# Substitutions in a minibinder for a Phaeocystis antarctica SCP2 domain-containing protein

The target is an SCP2 domain-containing protein from Phaeocystis antarctica, possibly just one domain of it.

Target sequence: MSVATFESIQVALSADSKLGTKVGGSLQFVLTGGQGGDSTWVVDCKQAKVSRGAGKADCTVTLSEENFLALASGKLQGMQAFMAGKMKVKGNMMLAQKFGALAGPGAPKSKL

Starting minibinder: SDPEEEFRRFEEGFYEFMEFLEELRKEADDDDDDLREFYREMKREFRREFLRYFRYFRRSGIDVREIWREFERFMRR

The predicted pose of the binder on its target:
Amino acid sequence: MSVATFESIQVALSADSKLGTKVGGSLQFVLTGGQGGDSTWVVDCKQAKVSRGAGKADCTVTLSEENFLALASGKLQGMQAFMAGKMKVKGNMMLAQKFGALAGPGAPKSKL
Amino acid sequence: SDPEEEFRRFEEGFYEFMEFLEELRKEADDDDDDLREFYREMKREFRREFLRYFRYFRRSGIDVREIWREFERFMRR
């Protein structure tokens, strides 16, 4: 579920080095309300590395696992989640918004 | 009530995002074409989502006059 989404983000970052460079920093995701409790992931866009577990990051993005999966499936849009208070950002807001637009769950992946 | 609490959360996000857009605009003024395009895209999305929530809150009976004035002022200059 959320693991598959983070794997997709890893694949996208590995396939296009420009995505990581444009975002230019690292994010820590805290997903709440999952079956095993809360889970934490670090997405280091400069190194194009997605890791499970807590770590150093330029910002922390907190949202429920349900809302994270809704973003990934397109049922929820990033701006919608942020404006409704379903996603909270602490730290570098610019980096968080760049990630959401370029490489985040539900980011446009149009190829054709 | 639920609509009033929802509006308070929306207001918080609205002002936070306006601050982000102001920072982005300042960075985009330094001859970065990619940042200018990103700014235009984010402003377009902001406008779209603001109007969506604005209509919802107005239908819910919330006094939206002040946030409308803030939005208009921001979107114009």
């Amino acid at each position: 579920m959320s693991v598959a989404t983070f794997e997709s983000i890893q694949v996208a970052l590995s396939a296009d080095s420009k995505l990581g460079t444009k975002v230019g920093g690292s994010l820590q995701f805290v997903l709440t309300g999952g079956q095993g409790g809360d889970s934490t992931w670090v997405v280091d866009c400069k190194q194009a590395k997605v890791s499970r577990g807590a770590g150093k990051a330029d910002c922390t993005v907190t949202l429920s696992e349900e809302n994270f999966l809704a973003l990934a499936s397109g049922k929820l849009q990033g701006m919608q989640a942020f404006m409704a208070g379903k996603m909270k950002v602490k730290g570098n807001m610019m980096l968080a918004q760049k990630f959401g637009a370029l490489a985040g769950p539900g980011a446009p992946k149009s190829k054709l | 009530s639920d609509p009033e609490e929802e509006f308070r959360r929306f207001e918080e996000g609205f002002y936070e995002f306006m601050e982000f857009l102001e920072e982005l605009r300042k960075e985009a003024d330094d001859d970065d074409d990619d940042l200018r395009e990103f700014y235009r895209e984010m402003k377009r999305e902001f406008r779209r989502e603001f109007l969506r929530y604005f209509r919802y809150f107005r239908r819910s009976g919330i006094d939206v006059r002040e946030i409308w004035r803030e939005f208009e002022r921001f979107m114009r200059r």

All structures here, and all judgments of whether a substitution strengthens or weakens binding, are computed rather than measured.

## Trial 1: E16→L

The predicted call on E16→L is worse than the starting design. Binder E16, in helix 1, lies against target F82, and with leucine there the binder cannot be placed reliably. Leucine might seem a natural partner for an aromatic ring, but this position may favor a longer side chain with a polar tip. The substitution is dropped.

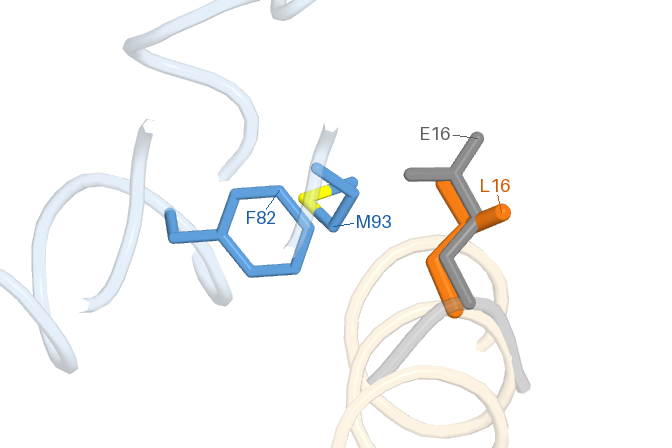
E16→L near target F82 and M93, with the old side chain gray, the new one orange and target residues blue. Each close-up shows one of several predicted models, with close polar atoms joined by dashes; a bond that most other predictions lack is treated as absent in the text.

## Trial 2: R9→H/E23→K/L35→F/F38→N

After R9→H/E23→K/L35→F/F38→N, the binder is predicted to bind far more loosely. Of these binder residues, only F38 in helix 2 makes substantial contact, with target K98 and A101. R9 grazes target M83 and A84, E23 grazes target M94, and L35 just reaches target K98. The variant has no dependable bound structure, so the loss cannot be traced to any one substitution. None is kept.

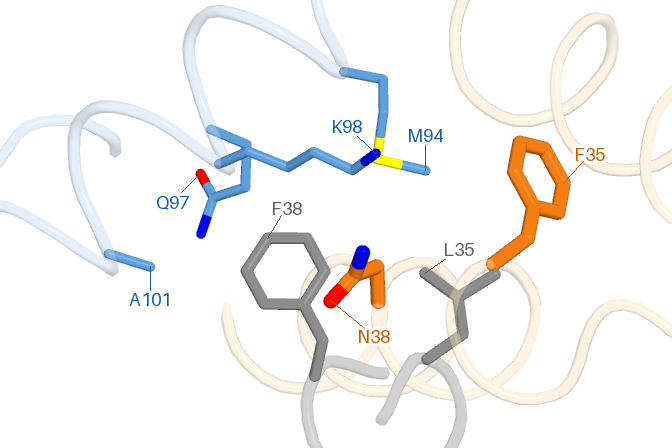
F38→N and L35→F beside target M94, Q97, K98 and A101.

## Trial 3: F17→Q

Predicted affinity for the target after F17→Q is sharply reduced. Binder F17 extends from helix 1 to meet target M79, F82 and Q97, whereas the glutamine variant finds no convincing way to dock. A polar amide is probably a poor replacement for a broad ring against methionine and phenylalanine. F17 stays.

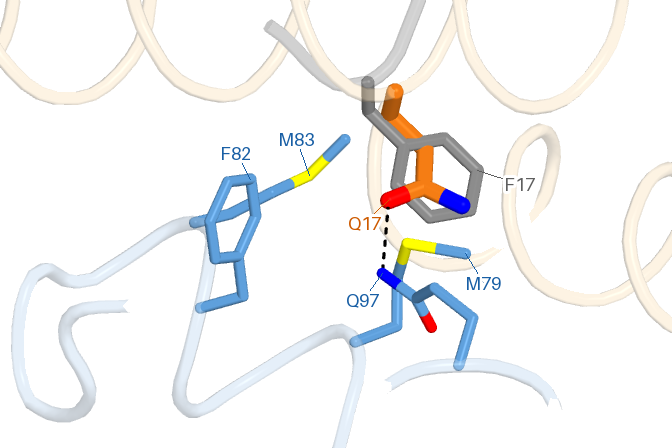
F17→Q among target M79, F82, M83 and Q97.

## Trial 4: E49→A

With E49→A, the binder is expected to bind more tightly. Binder position 49, in helix 2, rests against target M79 both before and after. The gains come nearby: binder R52 now meets target Q80, and binder Y53 settles against target Q80 and A84. Removing a long, charged side chain from beside a methionine plausibly lets this part of the helix sit closer. This becomes the best design so far.

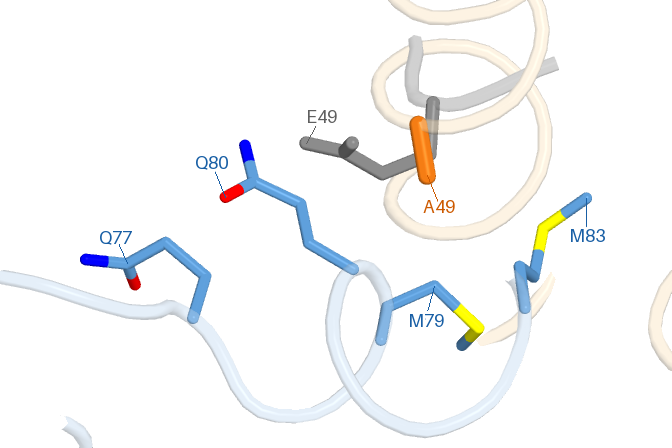
E49→A with target Q77, M79, Q80 and M83.

## Trial 5: R9→Q/E16→Q/F38→D/K43→L

For R9→Q/E16→Q/F38→D/K43→L, the predicted call is better. Binder Q16 keeps the contact with target F82, adds target M93 and hydrogen-bonds to the backbone of target V89, a strand residue. Unlike the leucine of trial 1, glutamine keeps a polar tip, and unlike a glutamate carboxylate it can donate a hydrogen bond.

Binder Q9 remains peripheral, brushing target G85 and K88 as well as M83 and A84. Binder D38 gives up the phenylalanine's contacts with target Q97 and K98, and binder position 43 has no lasting contact either way. Elsewhere, binder F17 gains target M93, and binder M42 gains target M94 and Q97. Q16 is an appealing explanation, but no variant isolates it. All four substitutions are carried forward.

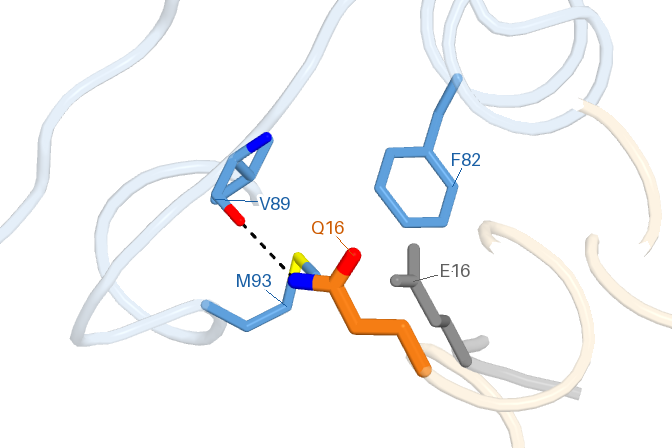
E16→Q beside target F82, V89 and M93.

## Trial 6: F20→Y

After F20→Y, the binder is predicted to bind much more loosely than the best design so far. Binder F20, in helix 1, lies across target M93 and M94. Tyrosine still touches M93 and forms hydrogen bonds to target N92 and the M94 backbone, while binder D38 gains contact with target M94 and a salt bridge to target K98. However, binder F17 loses target Q97 and binder A49 loses target M83. Accommodating the hydroxyl may shift the binder, buying polar bonds at the expense of close packing. F20 is retained.

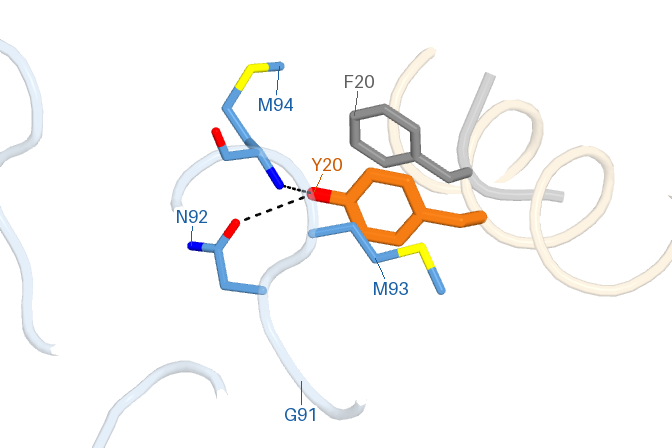
F20→Y near target G91, N92, M93 and M94.

## Trial 7: M42→N

Affinity after M42→N is predicted to fall steeply. Binder M42, in helix 2, touches target M94 and Q97. Asparagine stays against Q97 and hydrogen-bonds to it, but no longer reaches M94. As in trial 6, binder F17 parts from target Q97 and binder A49 from target M83. The new bond apparently cannot replace a longer, flexible nonpolar side chain, and the substitution is discarded.

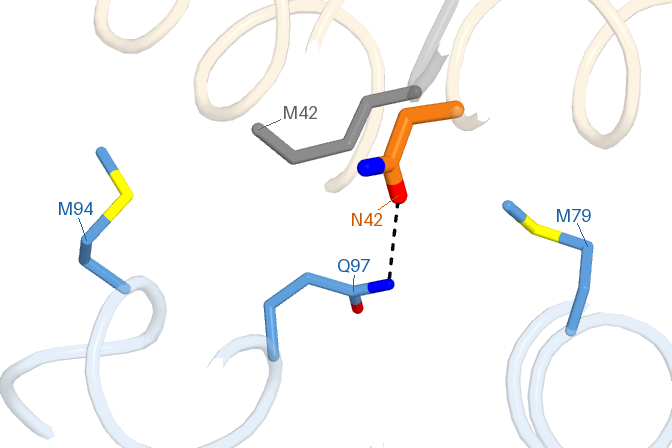
M42→N with target M79, M94 and Q97.

## Trial 8: G13→L

With G13→L, the binder is expected to bind far less tightly. Binder G13, in helix 1, makes only glancing contact with target F82 and M83, and the leucine variant yields no trustworthy complex. The helix probably passes too close to the target here to fit a branched side chain of that size. Leucine is not adopted.

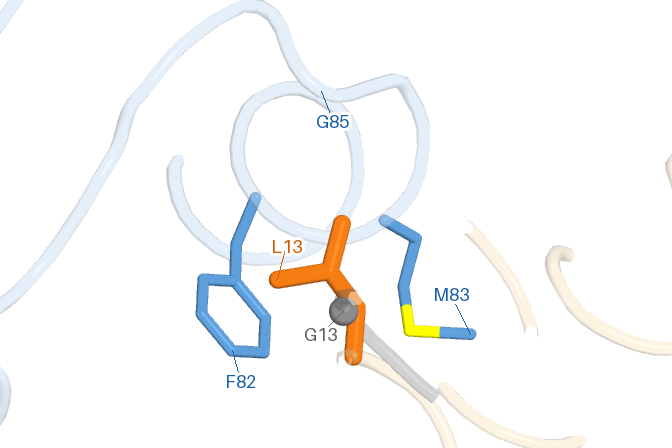
G13→L facing target F82, M83 and G85.

## Trial 9: F10→Y

The prediction for F10→Y is far worse. Either ring at binder position 10, in helix 1, lies against target M83. The losses appear on helix 2, where binder E45 loses target M79 and binder A49 loses target M83. The added hydroxyl may disturb how the helices fit around M83, although the contacts do not show how. F10 stays.

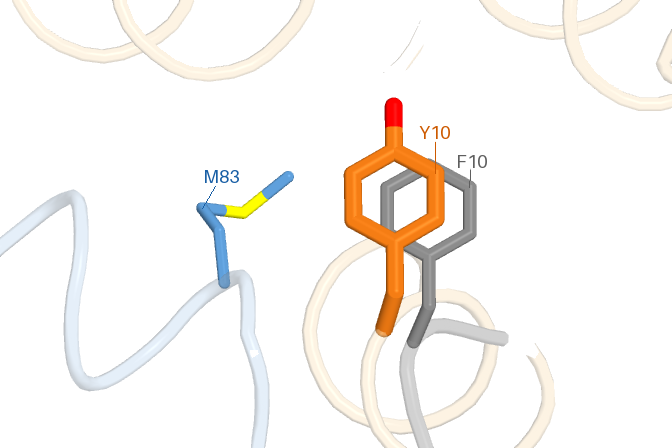
F10→Y against target M83.

## Trial 10: F20→P/L24→F/F46→N/F50→E

After F20→P/L24→F/F46→N/F50→E, the modelled binding is far weaker. On binder helix 1, F20 covers target M93 and M94, and L24 meets M94. On helix 2, F46 rests against target M83 and F50 skims it. No reliable docking survives the changes. Proline can break a helix, and asparagine and glutamate put polar groups beside a methionine, but these possible causes cannot be separated. The set is dropped.

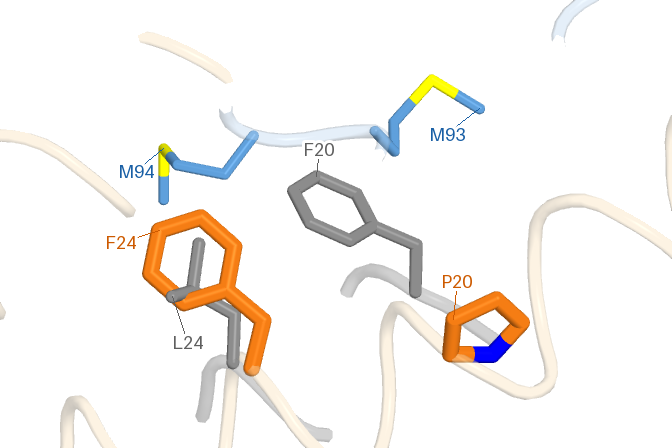
F20→P and L24→F near target M93 and M94, with the variant overlaid on the earlier design's pose.

## Trial 11: F17→W/F20→L/L24→S/A49→Y

Modelled affinity after F17→W/F20→L/L24→S/A49→Y is greatly reduced. In the best design so far, binder F17 touches target M79, F82, M93 and Q97. Binder F20 and L24 share target M94, with F20 also on M93, and binder A49 meets target M83. The variant's placement is uncertain. Enlarging positions 17 and 49 while shrinking 20 and 24 may spoil the match of shapes, though no single substitution can be blamed. None is carried forward.

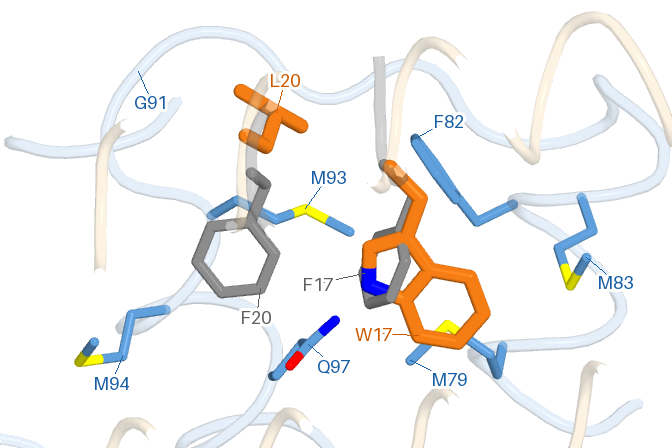
F17→W and F20→L among target M79, F82, M83, M93, M94 and Q97.

## Trial 12: F14→Q

With F14→Q, much weaker binding is expected. Binder F14, in helix 1, is another ring touching target M83, and glutamine leaves the binder without a credible bound position. The amide probably removes nonpolar cover from that methionine and may also loosen the binder's own core. F14 is kept.

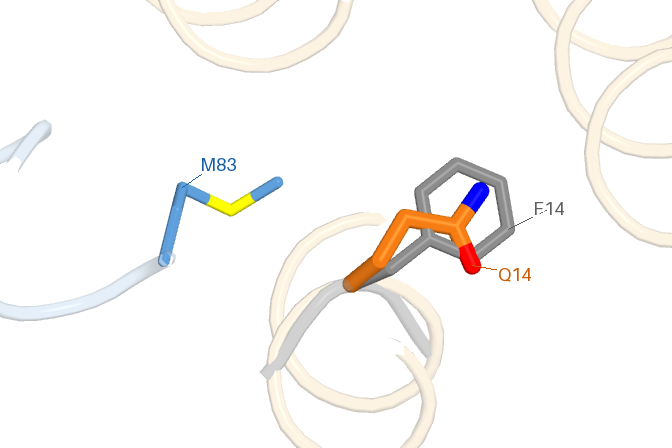
F14→Q beside target M83, with the variant superimposed on the earlier design's pose.

## Trial 13: G13→W

The computed call on G13→W is far worse. The binder's glycine only brushes target F82 and M83, and with tryptophan in its place no well-defined complex emerges. Together with trial 8, this suggests that there is too little room for a bulky side chain, whether aliphatic or aromatic. The best design so far is unchanged.

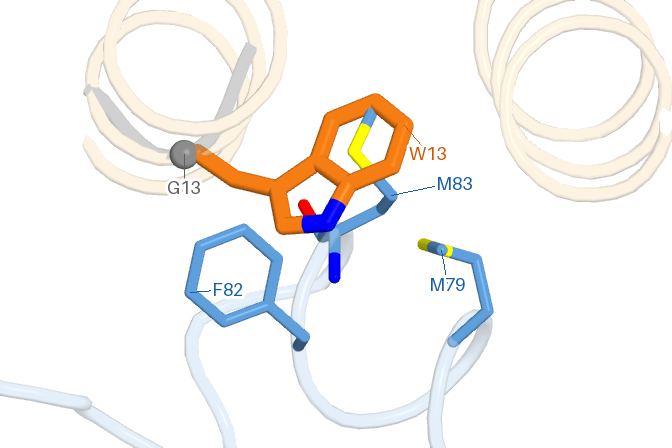
G13→W near target M79, F82 and M83, with the variant laid over the earlier design's pose.

## Trial 14: G13→A

After G13→A, the binder is predicted to bind more tightly. Binder A13 makes firm contact with target F82 and M83, which glycine only grazes, and binder F50 now sits against M83 too. A methyl group seems to fill a gap too small for leucine or tryptophan. Alanine also favors a helix more than glycine does, which may contribute. This is now the best design so far.

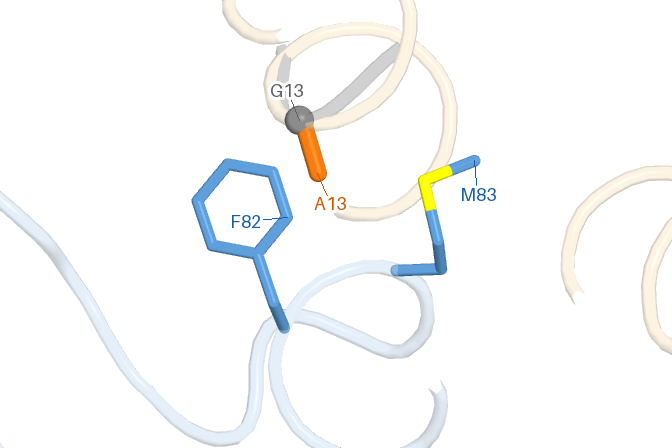
G13→A against target F82 and M83.

## Trial 15: F10→Y/F17→L/F46→N/Y53→Q

Predicted affinity after F10→Y/F17→L/F46→N/Y53→Q is far lower. Binder F10 and F46 flank target M83, and binder F17 spans target M79, F82, M93 and Q97. Binder Y53 lies against target Q80, M83 and A84 and hydrogen-bonds to the Q80 backbone. The variant cannot be docked with confidence. F10→Y is already unfavorable alone in trial 9, and removing the other rings may add to the damage. The set is not kept.

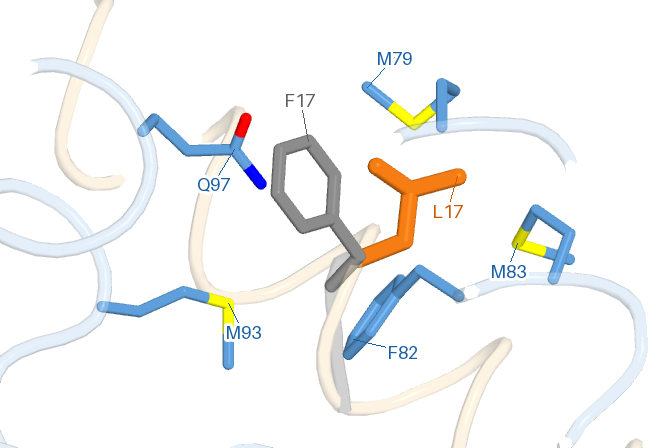
F17→L among target M79, F82, M83, M93 and Q97.

## Trial 16: F10→I/F20→Y/L35→I/E45→Q

With F10→I/F20→Y/L35→I/E45→Q, the binder is expected to hold the target much less tightly. Beforehand, binder F10 meets target M83, binder F20 meets target M93 and M94, binder L35 grazes M94, and binder E45 lies along target M79. Afterward, there is no dependable arrangement to inspect. F20→Y alone costs heavily in trial 6 and could explain this result, so the other substitutions remain unresolved. All are dropped.

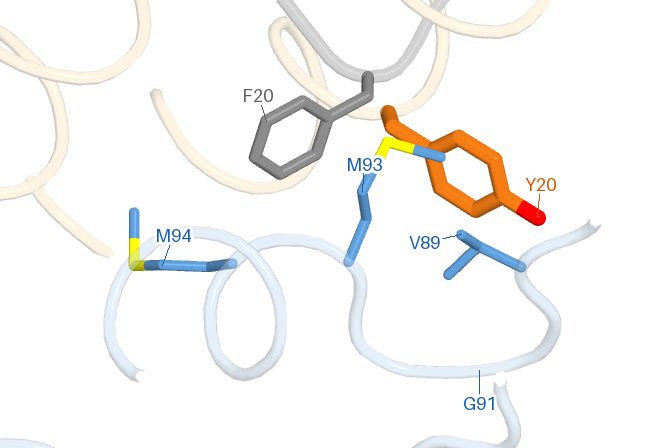
F20→Y with target V89, G91, M93 and M94.

## Trial 17: A13→L/L35→A/A49→F/Y53→A

For A13→L/L35→A/A49→F/Y53→A, the predicted call is far worse. Binder A13 fits against target F82 and M83, and binder A49 against target M79 and M83. Binder L35 is marginal at target M94, while binder Y53 covers target Q80, M83 and A84. The variant has no convincing bound structure. Leucine at 13 repeats the likely crowding of trial 8. Bulk at 49 and the loss of the tyrosine's ring and hydrogen bond may compound it, but neither is tested alone. None is adopted.

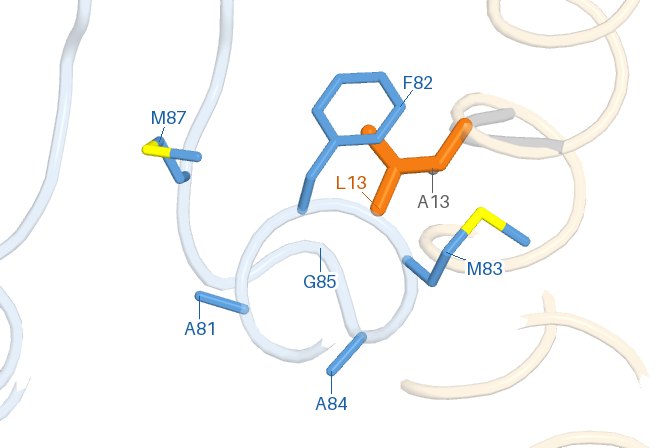
A13→L near target F82, M83, A84 and G85, with the variant overlaid on the earlier design's pose.

## The final design and what the target favors

The best design overall comes from trial 14 and carries R9→Q/G13→A/E16→Q/F38→D/K43→L/E49→A. It is predicted to bind far better than the starting design, through a confidently modelled interface.

Final sequence: SDPEEEFRQFEEAFYQFMEFLEELRKEADDDDDDLREDYREMLREFRRAFLRYFRYFRRSGIDVREIWREFERFMRR

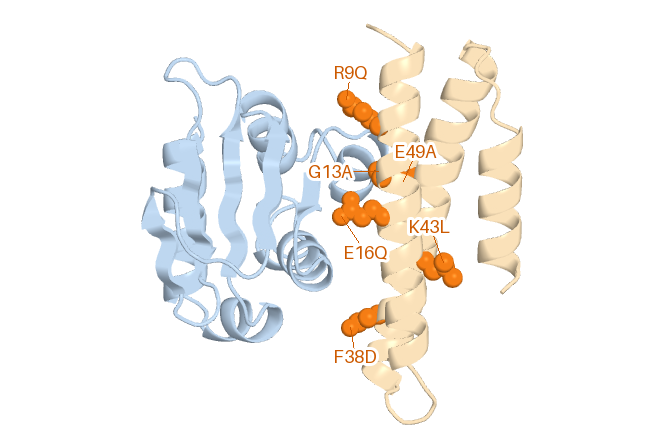
The final complex, with the target pale blue, the binder pale orange and the side chains that differ from the start as orange spheres.

The predictions favor close nonpolar packing on the target's helical M79, F82, M83, M93 and M94. Target M83 is the hub, surrounded by binder F10, A13, F46, A49, F50 and Y53. Binder F17 links target M79 and F82 to M93 and Q97, while binder F20 and L24 cover target M94. Single substitutions support phenylalanine at binder positions 10, 14, 17 and 20, and methionine at 42, facing target Q97. Binder L24, F46, F50 and Y53 are changed only in groups, so their individual importance is less certain.

At binder positions 13 and 49, the predictions favor alanine. Position 13 seems to have room for a methyl group but not for leucine or tryptophan. At 49, alanine outperforms glutamate, and large rings appear only in unfavorable combinations.

Polar contacts in the final model run from binder Q16 to the target V89 backbone and from binder Y53 to the target Q80 backbone, with a salt bridge between binder E12 and target K88. The predictions argue against leucine at binder position 16, hydroxyls on the rings at 10 and 20, and amides at 14, 17 or 42. They favor preserving the nonpolar fit even when a substitution offers a new hydrogen bond.